A glutamate on one helix of Protein DGCR6 from Bdelloidea marks the site studied here: each CDR loop of the starting nanobody reaches it. Neighboring helices supply a mix of hydrophobic and charged side chains.

Target sequence: MNNQLDATQRREYLSKQLNNLIRDLPPKYQERYQQHGFRNQLISSLLDGTVFSIVQGLQEIQSLAEKNLSNERNRLVKITKEQENDLIRKHREDEQRCADRPQHLNLLQAANKRELEAFLKRTNEEQQRFDMKVILELDQKVLEQQTTLEKAGVPFMYATNKPNDVRLQMFTLEFIQKLSQSLPPSFNL

Starting nanobody: QLQLVESGGGLVQAGGSMRLSCAASGTTPFNAIGWHRQAPGKQRELVARIYASITDYDDSVKGRFTISRDNTKNTVYLQMNSLKVEDTAVYYCAASTSSGLWSARPGFDYWGQGTQVTVSS

Co-folded model of the target and the binder:
């Protein structure tokens, strides 16, 4: 006995479920799904099921990238703090050795202050460069996701930073994820 | 570890400008940071969100409000221009661990205490 859905049955299932999801949107985004055949194009892109696997893979890649970047950033912060503490300890020890020579102590304290200020400036610039790298890598990930989904035939997926376009893309991905979670076993071939 | 503290609220005349600040300790550029508002008797609503370089705005504030991030201070700003009486609300900063294209309606896990914005006519 064959319990697999045919293409017409898969389309009907997805159409019903997608309509339920669209009803929960703000009204202006509900209208966007009715315009230009967007809703029907989305359903058509999902019929063979490969987009569900692509979306899951892209989400997993994103999560791993964020975890790795967070760990790298935390390591940088920790190393920088250890170096700062080491420098402060060195300055304190050097000043103690000059306690018997007041004329040298004043000069040493001024030099130590300048060294600490230079260290803090340098390490702040390093942190800024790292955070800029993070922003660029995340922007590249968004571009790759948009491009991959466009090539997979998902409607309205293209490289863009326009807020309304990006928000529609976000709703579309949310719907694909929710549909994927609720697929009956009979949907897959 | 994430802590969010809002500041910069107050009283302003309609047509005026104001900048809110959110000191977002423990966040990184991949955390989505959102400004939300709640007017008396209304539901809390997302006003603006930032993730890396991607910004997103509610239509009611589009073109008037700008969200930005200063990574050197770990601070997110909401610049509010052309303020209207209907912008009067408590404004909250919030952070989410869901990010990028993957959360159109993010669950924000961390919330600030809020700052009052009052726009008089």
């Amino acid at each position: 006995m064959n319990n697999q859905l045919d293409a017409t049955q898969r389309r009907e299932y997805l159409s019903k479920q997608l309509n339920n999801l669209i009803r929960d949107l703000p009204p202006k985004y509900q209208e966007r799904y009715q315009q230009h055949g967007f809703r029907n194009q989305l359903i058509s892109s999902l019929l063979d099921g490969t987009v569900f696997s692509i979306v899951q893979g892209l989400q997993e890649i994103q999560s791993l990238a964020e975890k790795n970047l967070s760990n790298e950033r935390n390591r940088l912060v920790k190393i920088t703090k250890e170096q700062e503490n080491d420098l402060i300890r060195k300055h304190r020890e050097d000043e103690q050795r000059c306690a018997d020579r007041p004329q040298h102590l004043n000069l040493l304290q001024a030099a130590n202050k300048r060294e600490l200020e230079a260290f803090l400036k340098r390490t702040n610039e390093e942190q800024q460069r790292f955070d800029m790298k993070v922003i660029l890598e995340l922007d590249q990930k968004v571009l790759e996701q948009q491009t991959t989904l466009e090539k997979a035939g998902v409607p309205f997926m293209y490289a863009t930073n326009k807020p309304n376009d990006v928000r529609l893309q976000m709703f579309t991905l949310e719907f694909i994820q929710k549909l994927s979670q609720s697929l009956p076993p009979s949907f897959n071939l | 570890q994430l802590q969010l503290v809002e500041s910069g609220g107050g009283l302003v005349q309609a047509g005026g400008s104001m900048r809110l600040s959110c000191a977002a300790s423990g966040t990184t550029p991949f955390n989505a940071i959102g400004w939300h508002r709640q007017a008396p008797g209304k539901q809390r609503e997302l006003v603006a969100r930032i993730y890396a370089s991607i910004t997103d705005y509610d239509d009611s504030v589009k073109g008037r409000f700008t969200i930005s991030r200063d990574n050197t201070k770990n601070t997110v700003y909401l610049q509010m221009n052309s303020l209207k009486v209907e912008d009067t609300a408590v404004y909250y900063c919030a952070a989410s661990t869901s990010s990028g294209l993957w959360s159109a309606r993010p669950g924000f896990d961390y919330w600030g205490q809020g700052t009052q914005v009052t726009v008089s006519s």

All structures are predictions, and every change in binding is calculated from them rather than measured. Residues are numbered sequentially along each chain, without an antibody scheme. Each trial makes substitutions in the baseline, the best nanobody so far, and is compared with it.

## Trial 1

What do T27V and F30L in CDR1 do alongside S53E in CDR2?

The calculation disfavors them. In the baseline, T27 grazes the target's R73, F30 rests on its E66, S70 and L138, and S53 hydrogen-bonds to its D139. The variant has no reliable pose. Glutamate may be repelled by D139, but its effect is not isolated.

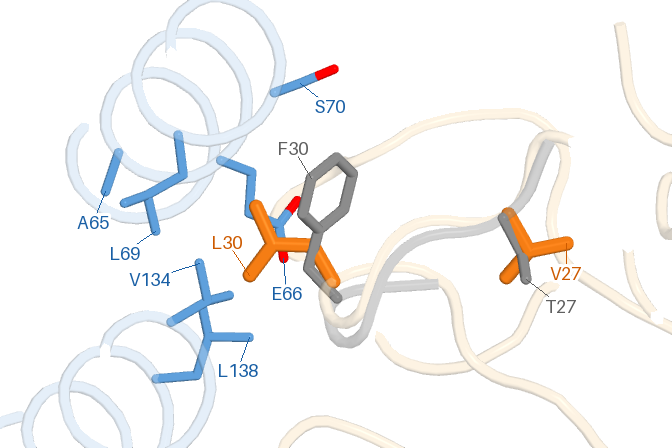
F30L and T27V overlaid on the earlier pose near target E66, S70 and L138, with old side chains gray, new ones orange and target residues blue. Dashes in these pictures mark polar contacts in a single prediction; a bond that most other predictions lack is treated as absent in the text.

## Trial 2

Does removing a CDR2 charge with D58N matter?

The calculation is essentially indifferent, and D58 stays. Neither side chain keeps a steady contact with the target, which may explain the tie. Elsewhere, the binder's A104 and R105 gain packing against target E174, while its I54 leaves target V166.

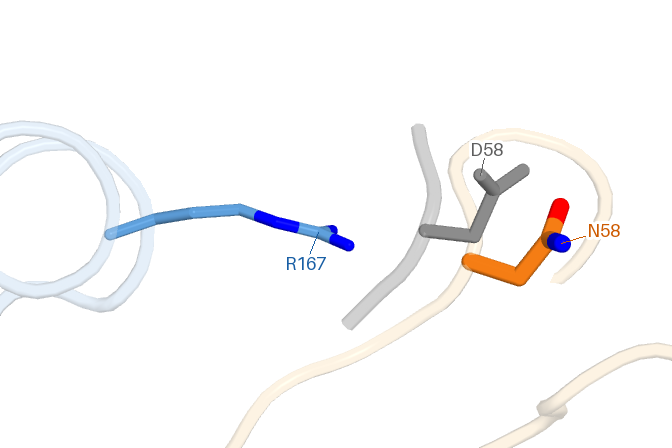
D58N with the target's R167.

## Trial 3

How do F30P, Y51R and L101F, one in each CDR, fare together?

They are strongly disfavored. Besides removing the F30 ring, they replace Y51, which hydrogen-bonds to target Q62 and E66 and lies against L138, and enlarge L101, which touches target V142. The variant cannot be placed with confidence, so the cause is unresolved.

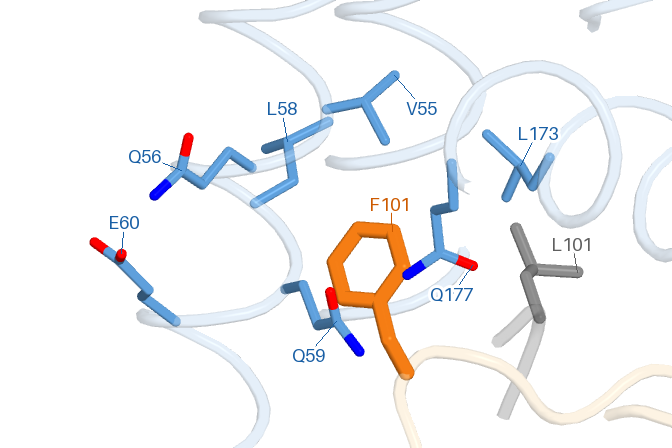
L101F overlaid on the earlier pose, with target V55, L58, Q59 and L173.

## Trial 4

What happens when S99Y adds a ring to CDR3?

The result is about even, so S99 remains. Serine hydrogen-bonds to the target's E66. Tyrosine makes backbone hydrogen bonds with Q62 and E66 and leans on E66, L69 and L138. CDR1 also trades contacts, with P29 leaving target D131 and V134 for S70, so gains and losses may cancel.

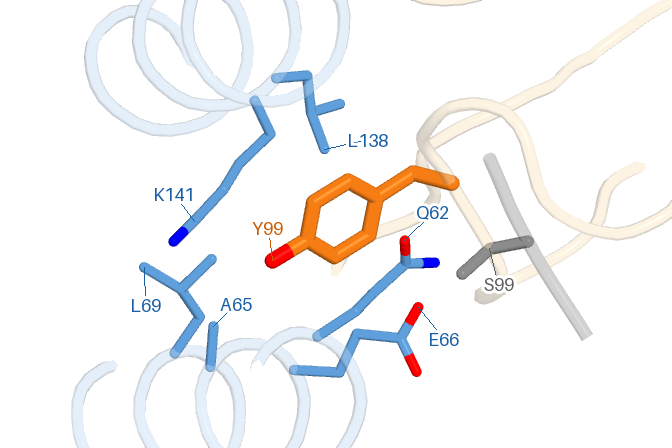
S99Y among target Q62, E66, L69 and L138.

## Trial 5

What does Y51K in CDR2 do on its own?

It is heavily disfavored by the calculation, and no dependable pose emerges. Lysine might seem a natural partner for the target's E66, but a flexible chain probably cannot reproduce the way tyrosine lies on L138 while holding a hydroxyl toward Q62 and E66.

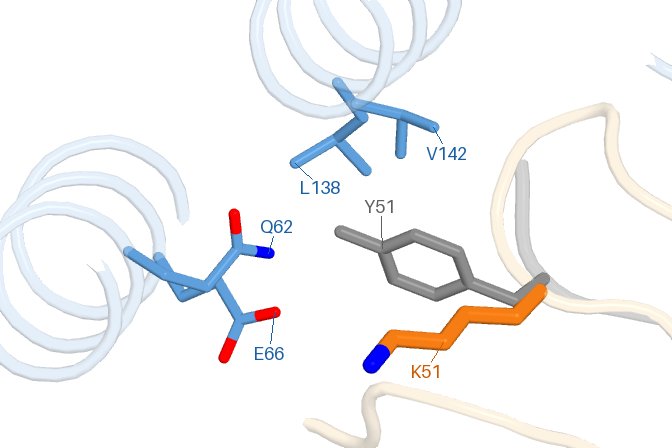
Y51K overlaid on the earlier pose near target Q62, E66 and L138.

## Trial 6

How does the design respond to S53D in CDR2?

The calculation strongly disfavors it. The baseline serine hydrogen-bonds to target D139 through both backbone and side chain. The variant's placement is uncertain, but repulsion between neighboring carboxylates is a reasonable inference, and would also fit the trial containing S53E.

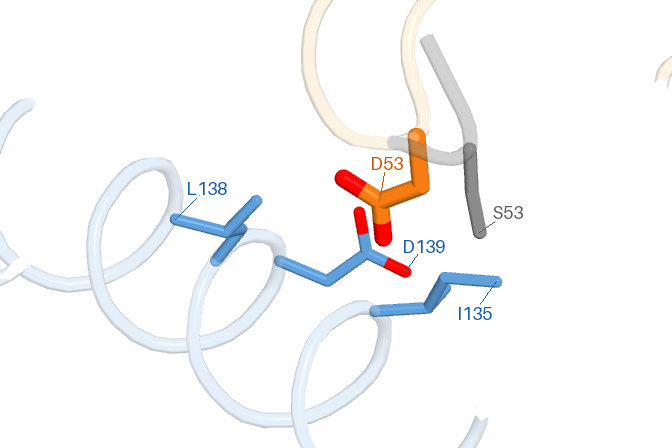
S53D overlaid on the earlier pose beside target I135, L138 and D139.

## Trial 7

What follows when Y51F removes just a hydroxyl?

The substitution is disfavored and yields no trustworthy pose. Phenylalanine keeps a ring that could cover the target's L138, but its side chain cannot hydrogen-bond to Q62 or E66. This suggests that the hydroxyl itself contributes.

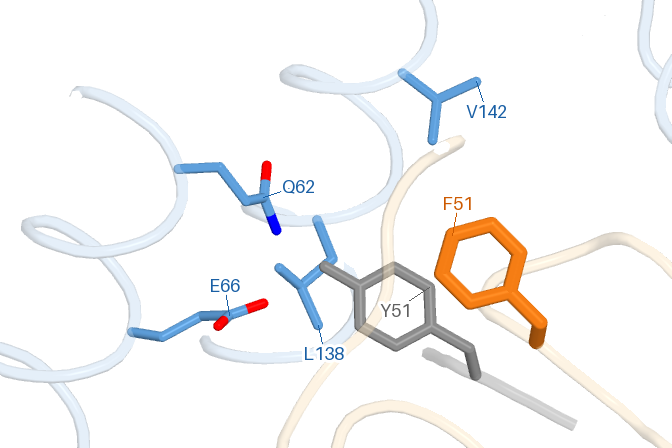
Y51F with target Q62, E66, L138 and V142.

## Trial 8

And what of Y51Q, which puts an amide there?

The calculation disfavors it, leaving the pose undetermined. Glutamine could offer hydrogen bonds to target Q62 and E66, but it has no ring for L138. Together, the variants at this position suggest that both features of tyrosine count.

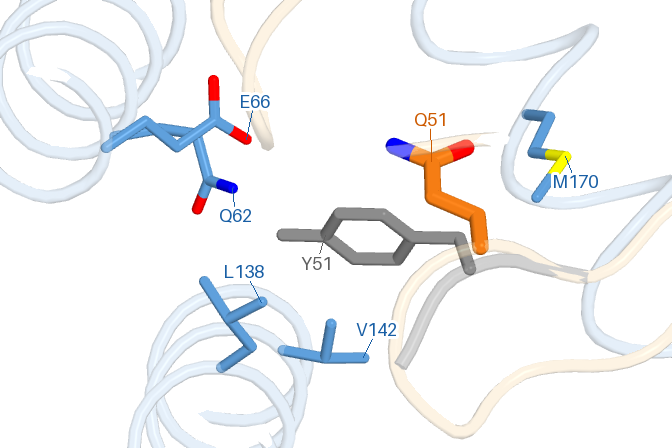
Y51Q overlaid on the earlier pose near target Q62, E66 and L138.

## Trial 9

What comes of D56Y in CDR2 with S99L and R105F in CDR3?

This more hydrophobic set is disfavored. It removes the groups behind the salt bridges from D56 to target R167 and from R105 to target E174, as well as the S99 hydroxyl near target E66. Those losses may outweigh any relief of repulsion between R105 and target K178, though there is no reliable pose to check.

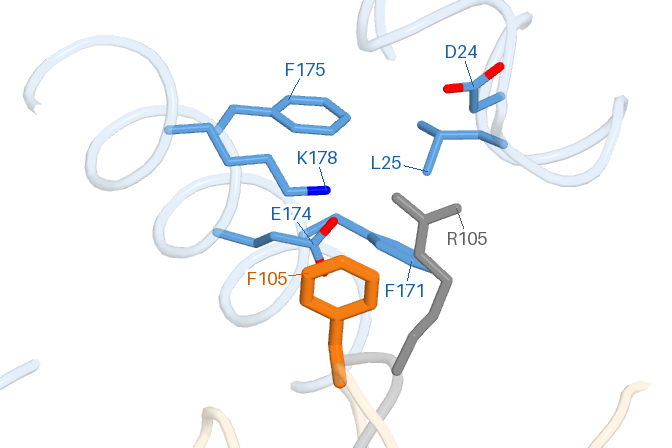
R105F overlaid on the earlier pose near target F171, E174 and K178.

## Trial 10

How do the adjacent CDR2 substitutions S53T, I54F and T55H compare?

They are neither favored nor disfavored, so the starting design is still the baseline. T53 keeps a side-chain hydrogen bond to target D139, loses the backbone one and adds packing on I135 and D139. F54 meets target V166 as isoleucine does, and position 55 still only brushes target P163.

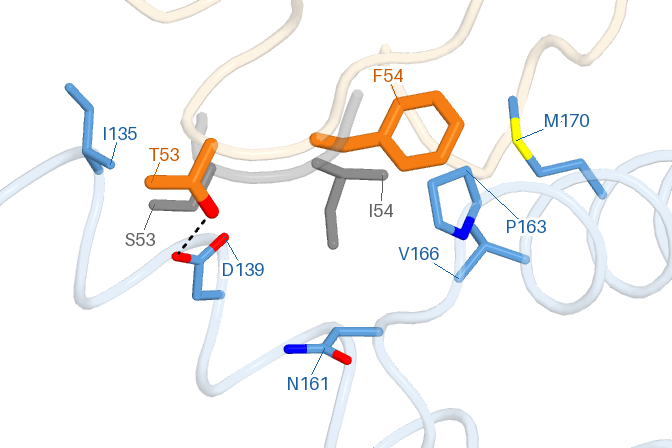
I54F and S53T with target I135, D139 and V166.

## Trial 11

What is the effect of F30I alone in CDR1?

It is strongly favored by the calculation and becomes the baseline. The ring's contacts with target E66, S70 and L138 disappear, and isoleucine makes no lasting ones. The nanobody shifts: G26 gains a backbone hydrogen bond to target R73, and P29 moves from target D131 and I135 to S70 and R73. The contacts at position 30 do not explain the gain, which may come from this repositioning.

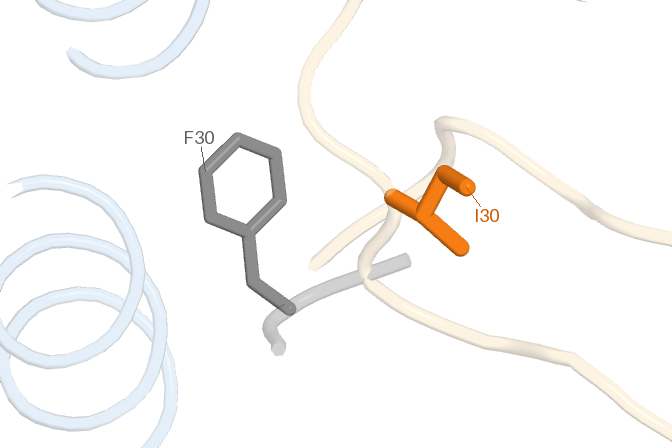
F30I, with the old binder superimposed on the new pose.

## Trial 12

What does L101W do in CDR3?

The calculation favors it, and it is carried forward. In the baseline, leucine touches the target's V142, Q145, Q146 and L173. Tryptophan extends to V166, Q169 and M170, and a side-chain hydrogen bond to Q145 replaces a backbone one. The indole plausibly fills this partly polar hollow better. The pose also shifts, giving Y51 its hydrogen bonds to target Q62 and E66 again.

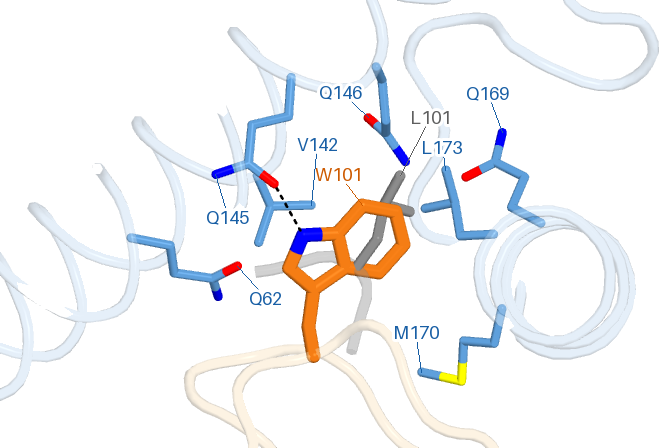
L101W among target V142, Q145, Q169, M170 and L173.

## Trial 13

Where do P29L and I30F in CDR1, with D56S in CDR2, leave the design?

The combination is favored and becomes the baseline. Where proline touches target S70 and R73, L29 settles against D131, V134 and I135. The restored F30 covers target E66, L69, S70 and V134. S56 still touches target R167, but the salt bridge passes to the binder's D58. Broader CDR1 packing may help, though no substitution can be credited alone.

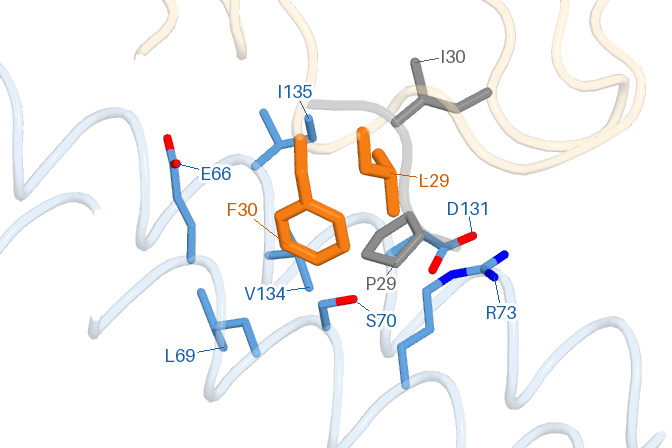
P29L and I30F with target L69, S70, V134 and I135.

## Trial 14

How does the baseline take L29D and F30I in CDR1 with W102Y in CDR3?

The set is sharply disfavored, with no credible pose. L29D puts a charge where leucine meets the target's acidic D131 and hydrophobic V134 and I135, while F30I removes the neighboring ring. W102Y shrinks a side chain that spans target V55, L58, Q59, Q145, L173 and Q177. Any of these could contribute.

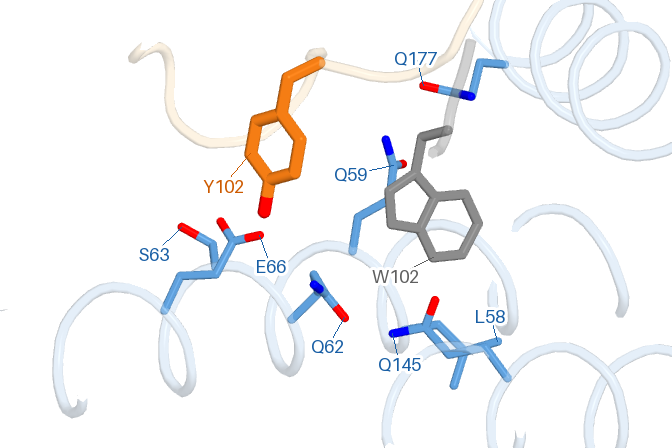
W102Y overlaid on the earlier pose near target L58, Q59, Q145 and Q177.

## Trial 15

What results from T27D, S56Q and W101Y, spread across the CDRs?

The calculation disfavors them, and the baseline stands. D27 trades packing on target R73 for a backbone hydrogen bond to it and contact with V77. Q56 reaches target M170, while the binder's R49 loses that residue and D58 loses its salt bridge to target R167. Y101 hydrogen-bonds to target Q169 instead of Q145 and gives up Q146. The cost could lie in the smaller ring, the CDR2 changes or elsewhere.

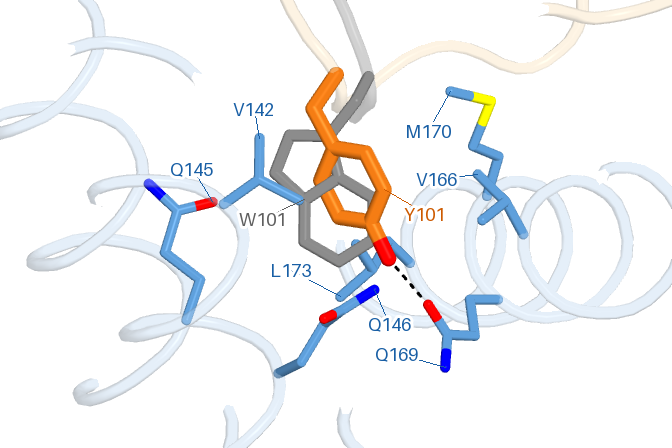
W101Y among target V142, Q145, Q146 and Q169.

## What the predictions favor

The best design comes from trial 13. It differs from the start by P29L, D56S and L101W, and the calculation strongly favors it over that design.

Final nanobody: QLQLVESGGGLVQAGGSMRLSCAASGTTLFNAIGWHRQAPGKQRELVARIYASITSYDDSVKGRFTISRDNTKNTVYLQMNSLKVEDTAVYYCAASTSSGWWSARPGFDYWGQGTQVTVSS

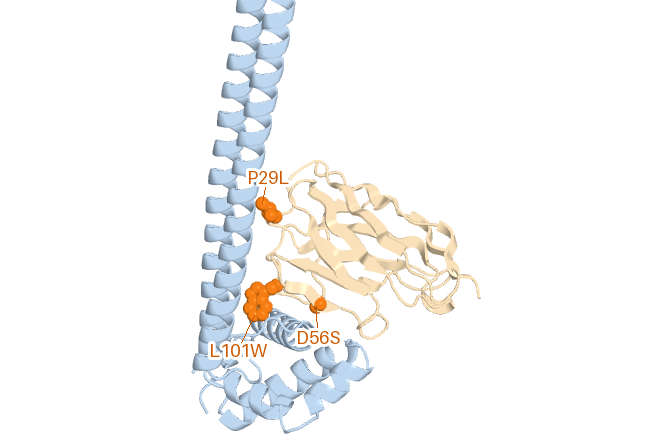
The final complex, with the target pale blue, the binder pale orange and side chains that differ from the start as orange spheres.

The predictions favor tryptophans at binder positions 101 and 102, the first lying between target V142, M170 and L173, the second reaching V55 and L58, although W102 is never varied alone. In CDR2 they favor tyrosine at 51, facing target Q62 and E66, and a small hydroxyl side chain at 53, facing target D139. In CDR1, leucine at 29 with phenylalanine at 30 suits the surface around target V134, but the preference at 30 appears to depend on context.

Salt bridges to target K28, R167 and E174 persist in the best design, and the partner for R167 can be aspartate at either 56 or 58. The clearest things to avoid are replacing Y51 and placing an acid at 53. Combined substitutions also caution against an acid at 29, smaller rings at 101 and 102, and exchanging several polar contacts for hydrophobic side chains at once.